# Substitutions in a minibinder for a Pezizales SET domain protein

The target is a SET domain-containing protein from Pezizales.

Target sequence: MPALRPPPFEIRPLPSKGLGVIATAFIPTNTLLLVSSPLLLLFSPTGTTHTNPLSAARILTAYASLPPHLRAAYDALSAAPTEENRVLGVWKSNNFCLDDQGTVNAVFDLPSRLNHSCLGGENARWEWDAGVGVMRFWAERDIQEGEEITHCYHPDWRMGTKNRRIALQEEYDFFCECVVCLDPSEDP

Starting minibinder sequence: MVTVEKFTTKEGFNYLLVKLNGIPIIIDLEDGAEKVKYGLRNRTLIINLDKETLEPIEVKIIKDE

Modelled complex:
Amino acid sequence: MPALRPPPFEIRPLPSKGLGVIATAFIPTNTLLLVSSPLLLLFSPTGTTHTNPLSAARILTAYASLPPHLRAAYDALSAAPTEENRVLGVWKSNNFCLDDQGTVNAVFDLPSRLNHSCLGGENARWEWDAGVGVMRFWAERDIQEGEEITHCYHPDWRMGTKNRRIALQEEYDFFCECVVCLDPSEDP
Amino acid sequence: MVTVEKFTTKEGFNYLLVKLNGIPIIIDLEDGAEKVKYGLRNRTLIINLDKETLEPIEVKIIKDE
Repeated sequence: MPALRPPPFEIRPLPSKGLGVIATAFIPTNTLLLVSSPLLLLFSPTGTTHTNPLSAARILTAYASLPPHLRAAYDALSAAPTEENRVLGVWKSNNFCLDDQGTVNAVFDLPSRLNHSCLGGENARWEWDAGVGVMRFWAERDIQEGEEITHCYHPDWRMGTKNRRIALQEEYDFFCECVVCLDPSEDP
Repeated sequence: MVTVEKFTTKEGFNYLLVKLNGIPIIIDLEDGAEKVKYGLRNRTLIINLDKETLEPIEVKIIKDE
């Protein structure tokens, strides 16, 4: 295995928001930040016949099948406190919807560590490469050393700060204090 | 290495657990489904199903040229 340079970021504790991913060097726009295979994946080919995207049985079956090191990675993720079953709580808070049709959802290890910024404040974007089965993150703009790396969890939302905070609190159990939410003059 | 198992929820919904290179992939099934395709860069996974029972009959991995 070739020795590689350490990535230009690391996971650090952040004031009042738990852990975050922080740049340890300058990162130019369009730098590839990470590539990740999913820990587990749900594929619903029609997408429309199962309007409830979460099935307890399906997630528990996939989880029970995980080899120990991947199960440990899944267990280390934050879980929605509104879910009594922790495995389902991890899914609820961390699944990515990987396509526009809603047919593919997955949980990842490293991608799940990046925190949210509302649209316009984020500095990273991701793409799912279905042909390879990996997610890639890219720098959306120049990222300075010491800057937190963030992405927008819901780039299609077009609601004001109050409603975004309510939705994020309900879905992810945090109160958003990103630069967009702290400057209401930039509400859509 | 690919393994495929069929499951049914208590509500009667059918799905497959596919393990592909250690990654569990849940694939939801509709009534009457005969074939599922799940694509990777150099390979396509094809799962043929019994139309009535939805049990996997054959699992193929086709290496793309």

All structures here are predicted, and every effect comes from a computed assessment of the interface rather than a measurement.

## The fourth strand, its loop and the pairing strand

What does G39I do in the binder's fourth strand? Computed binding stays about the same. The glycine only grazes target A130, and the isoleucine finds no lasting partner, so the added hydrophobic bulk seems to have nothing to cover. The parent sequence, meaning the best design so far, remains the starting one.

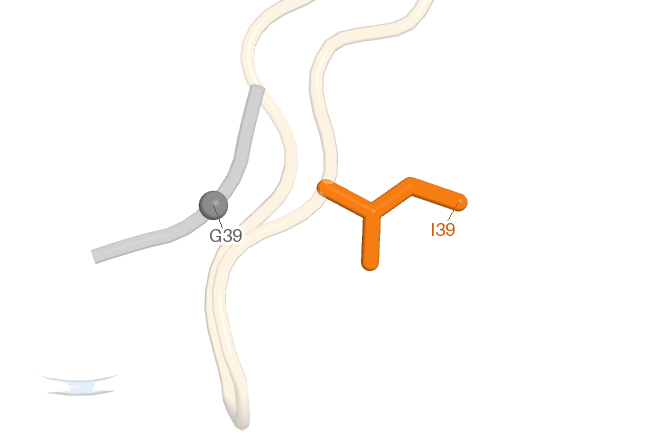
G39I, with no target residue near enough to draw; close-ups show old side chains in gray, new ones in orange and target residues in blue. Dashes in these pictures mark polar contacts in a single prediction; a bond that most other predictions lack is treated as absent in the text.

How does the binder's third strand respond to P24E with I25L? Computed binding goes down sharply, and the pair is dropped. In the parent sequence, P24 nestles among target L40, A62 and L66 and forms a backbone hydrogen bond with target L41, whose side chain meets binder I25. The variant cannot be placed reliably on the target. A charged glutamate would plausibly suit that oily patch poorly, but the leucine may share the blame.

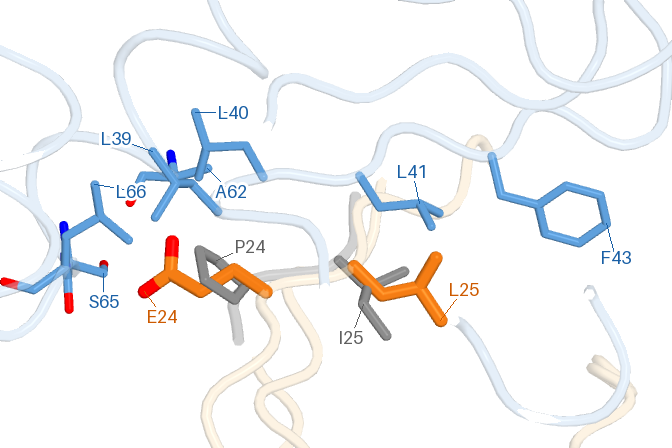
P24E and I25L, with target L39, L40, L41, F43, A62, S65 and L66.

What about R41M, in the loop after the binder's fourth strand? It is predicted to boost binding greatly and joins the parent sequence. The arginine lies against target V132 and makes a backbone hydrogen bond with target G131, but it also sits near the like charge of target R136. Methionine is neutral, and its backbone bonds with both A130 and G131. Binder L40 now reaches target W128 and A130, and binder I26 touches target T61. Removing the repulsion probably lets the loop settle closer.

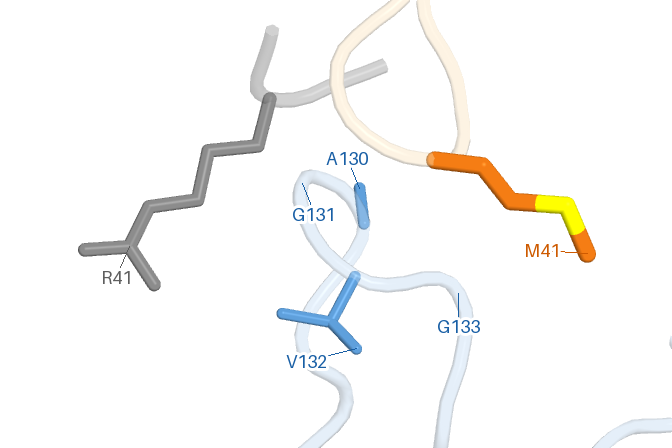
R41M, with the old binder laid onto the new pose beside target A130, G131, V132 and G133.

Does anything change with P24V and Y38F, in the binder's third and fourth strands? This variant is expected to be a stronger binder, and both substitutions are carried forward. V24 keeps all of the proline's contacts, and valine generally suits a strand better. F38 lacks the tyrosine's hydroxyl and touches target L41 as well as F43. Elsewhere, binder E30 gains a hydrogen bond to target T46, binder L17 shifts from target T61 to S65, and binder I26 loses T61. Either substitution could account for the gain.

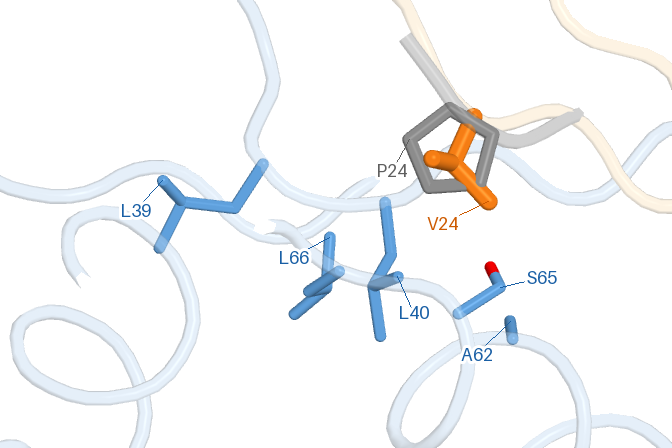
P24V, with target L39, L40, A62, S65 and L66.

Can a change as small as I23L, in the binder's third strand, matter? Computed binding goes up, and L23 enters the parent sequence. Isoleucine only skims target P38, whereas leucine rests against it, and binder N42 gains a hydrogen bond to the backbone of target G131. Leucine branches one carbon farther from the backbone, which may bring its methyl groups within better reach of the proline ring.

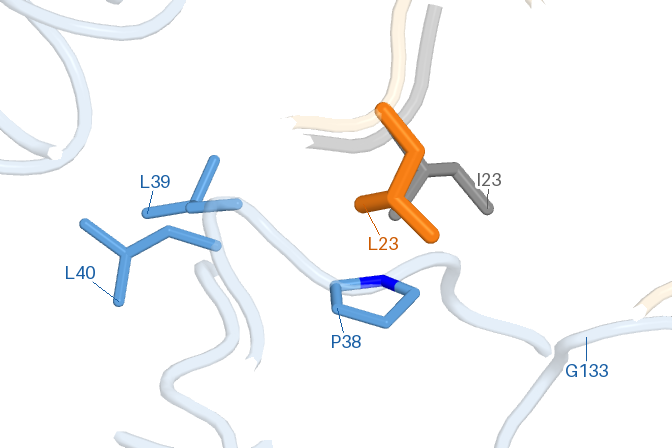
I23L, with target P38, L39, L40 and G133.

What happens when I25F puts an aromatic ring on the same strand? It is predicted to diminish binding, so I25 stays. Both side chains lie against target L41, and the contacts do not explain the difference. The ring gains no new partner, and perhaps a β-branched residue supports this strand better.

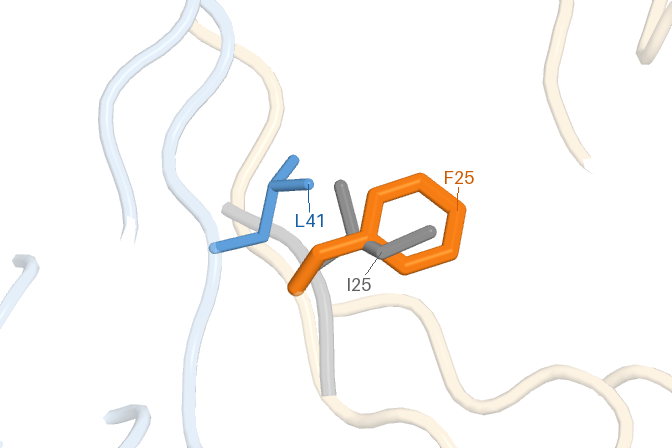
I25F, with target L41.

How do V24I and D28W fare, toward opposite ends of that strand? The result is expected to be a much weaker binder and is set aside. Binder D28 forms a hydrogen bond with target S44 and a salt bridge with target R58. Tryptophan keeps the backbone bond to target F43 and leans on R58 and T61, but supplies neither polar link. I24 trades the valine's contacts with target A62, S65 and L66 for P67. Binder T9, E11 and F13 pick up contacts on the target helix, while F7 and Y15 lose some. Enlarging both residues may displace the binder's sheet, though their separate effects are unknown.

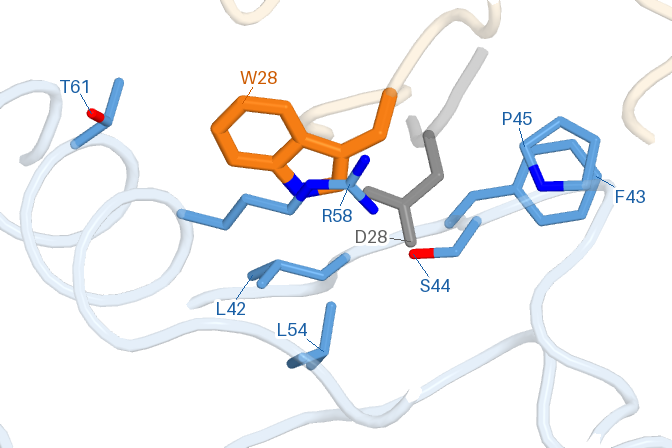
D28W, with target L42, F43, S44, P45, L54, R58 and T61.

## The sheet and loops facing the target helix

What follows from L17V in the binder's second strand, together with I25Q? Computed binding falls steeply, and neither is kept. In the parent sequence, L17 touches target S65 and I25 covers target L41, but the variant has no dependable predicted arrangement. Valine shortens one side chain, and glutamine puts a polar amide beside a leucine. Either could undermine the hydrophobic contact.

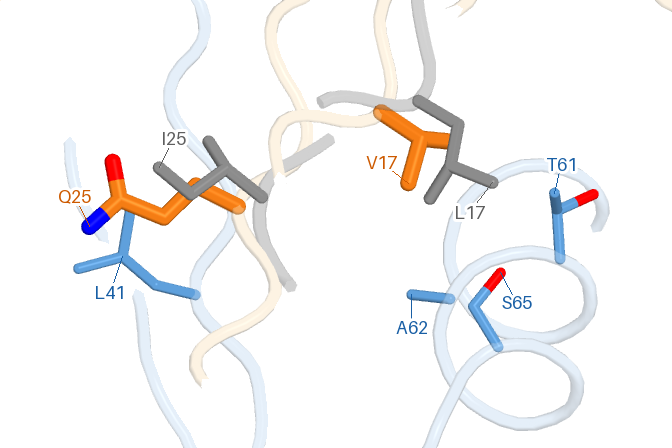
L17V and I25Q, with target L41, T61, A62 and S65.

And if the binder takes L17I along with F38L? The pair is predicted to boost binding, and the parent sequence adopts both. I17 meets target T61 and A62 instead of S65. L38 gives up the phenylalanine's contact with target L41 but keeps F43, which binder V36 now touches too. Binder I26 reaches target I59, and binder T9 forms a hydrogen bond to the backbone of target L54. The sheet appears to sit more snugly, although the credit cannot be divided.

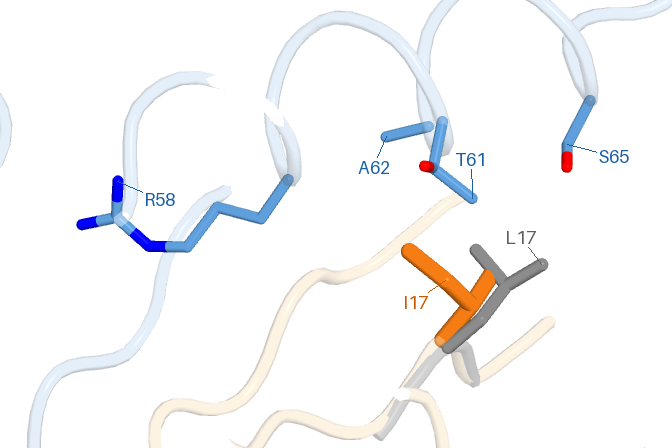
L17I, with target R58, T61, A62 and S65.

What is the effect of G22D, in a binder loop, combined with D28E? Computed binding goes down by a wide margin, leaving the parent sequence as it is. G22 lies at the fringe of target L70, whereas aspartate touches target P67. E28 preserves the bonds to target F43, S44 and R58 and adds contact with target L42. However, binder T9 loses target L54 and A57, and binder F13 loses target S55. The longer acid may nudge the sheet away, or the loop may need glycine's flexibility. Keeping the salt bridge evidently does not protect this pair.

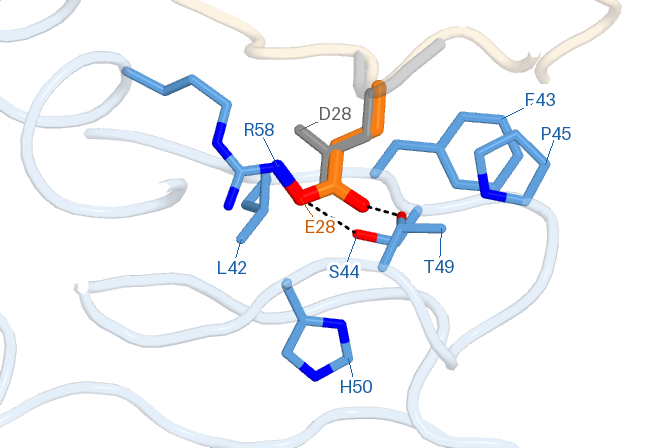
D28E, with target L42, F43, S44, P45, T49, H50 and R58.

Where do E11S and F13Y, in the binder's first loop and second strand, leave things? Predicted binding is essentially unchanged, and the parent sequence keeps E11 and F13. Serine retains the contact with target L54 and adds a hydrogen bond to its backbone. Tyrosine still lies against target S55 and R58 and adds a hydrogen bond to target T49. Such bonds may do little more than replace those that polar groups already make with water.

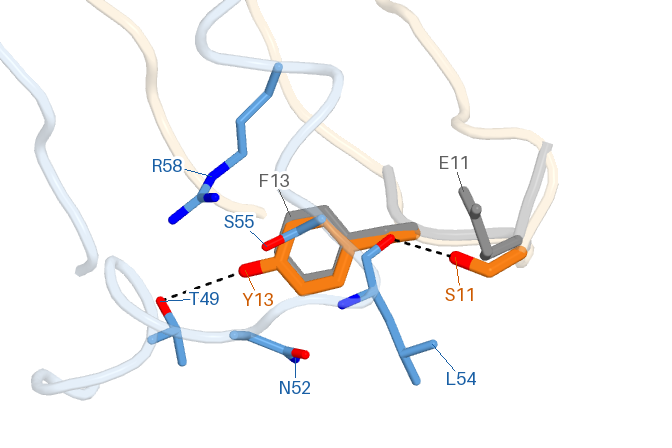
E11S and F13Y, with target T49, N52, L54, S55 and R58.

## Around target F43 and the neighboring strands

What comes of D28S with L40V, in the binder's third and fourth strands? Together they are predicted to diminish binding severely and are not retained. No trustworthy model of the complex emerges, so the explanation rests on chemistry. Serine cannot reproduce the aspartate's salt bridge with target R58, and valine may be too short to reach target W128 and A130 as the leucine does. Two separate anchors could be failing at once.

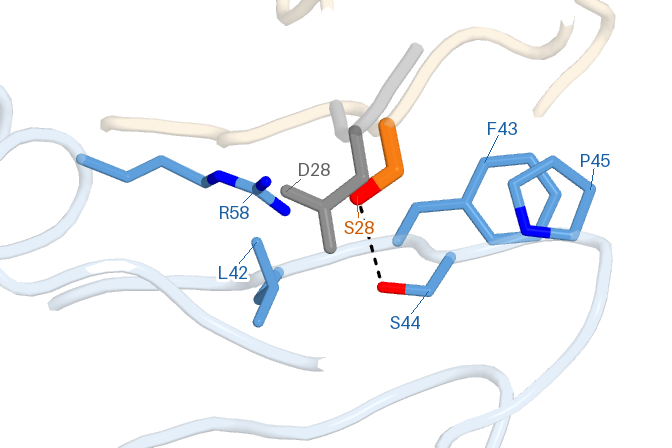
D28S, with target L42, F43, S44, P45 and R58.

How does L38A alone play out in the binder's fourth strand? The variant is expected to be a far weaker binder, so leucine remains. Alanine still touches target F43, and binder L40 gains target G133, but binder T9 and E11 lose target L54 and binder F13 loses target S55. A single methyl group covers much less of an aromatic ring than leucine does, and the space left may allow the binder to tilt.

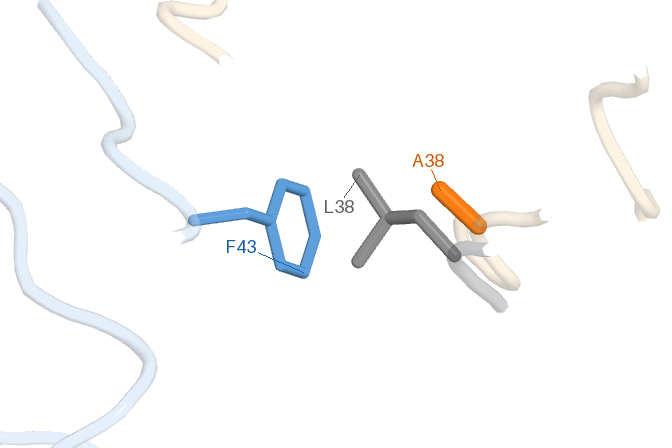
L38A, with target F43.

What do K19R and L23I do in the binder's second and third strands? Computed binding goes down, and both are discarded. Lysine and arginine alike only brush target S65. I23 still touches target P38 in this model, while binder T9 loses its hydrogen bond to the backbone of target L54. The local contacts explain little. The result agrees with the earlier preference for leucine at binder position 23, though arginine may contribute.

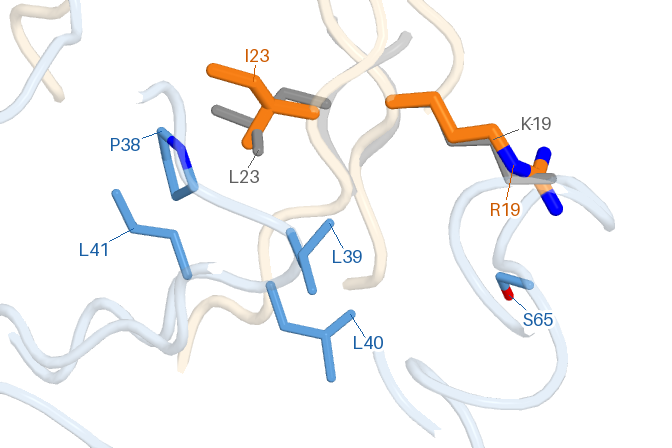
K19R and L23I, with target P38, L39, L40, L41 and S65.

How does I26R fare in the middle of the binder's third strand? It is predicted to diminish binding greatly, and I26 stays. Isoleucine fits among target L42, R58, I59 and A62. Arginine keeps the backbone bonds to target L41 and F43 and adds a hydrogen bond to target T61, but it loses I59 and brings positive charge close to R58. Binder I17 and I27 gain target S65 and P45, respectively, while binder F7 and T9 lose their hold on the target. Repulsion and a partly buried charge probably outweigh the additions.

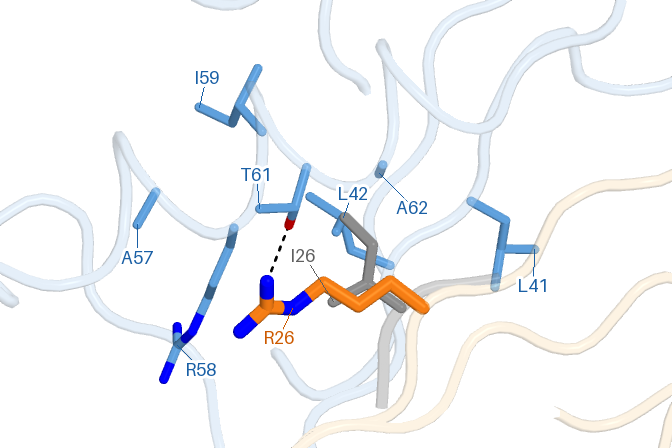
I26R, with target L41, L42, A57, R58, I59, T61 and A62.

## The interface as a whole

The best design carries L17I, I23L, P24V, Y38L (by way of phenylalanine) and R41M, and it is expected to be a much stronger binder than the starting design, with a confidently predicted interface.

Final sequence: MVTVEKFTTKEGFNYLIVKLNGLVIIIDLEDGAEKVKLGLMNRTLIINLDKETLEPIEVKIIKDE

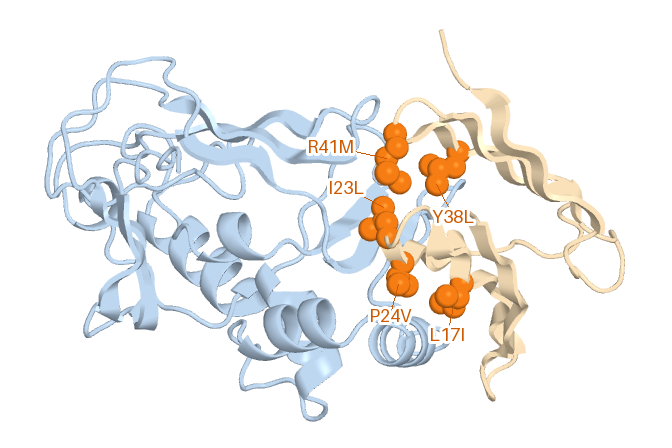
The final complex, with the target in pale blue, the binder in pale orange and side chains that differ from the start as orange spheres.

The predictions favor a binder whose third strand pairs with target L41 and F43 through the backbone at positions 24, 26 and 28. Along that strand they favor compact hydrophobic side chains: L23 against target P38, V24 and I26 between the target's strand and helix, and I25 over target L41. Binder D28 adds a short acid for target S44 and R58, though every replacement for it comes with another substitution.

On either side, the favored design has binder F7, Y15 and I17 around target T61, a leucine-sized residue at 38 over target F43, L40 against target W128, and neutral M41 bonding to the backbone of target A130 and G131. The predictions argue against positive charge at binder positions 26 and 41, near target R58 and R136, as well as phenylalanine at 25 and alanine at 38. Less certainly, they discourage charged or polar residues at 24 and 25. Extra bulk at 39 and extra hydrogen bonds from 11 and 13 bring no computed benefit.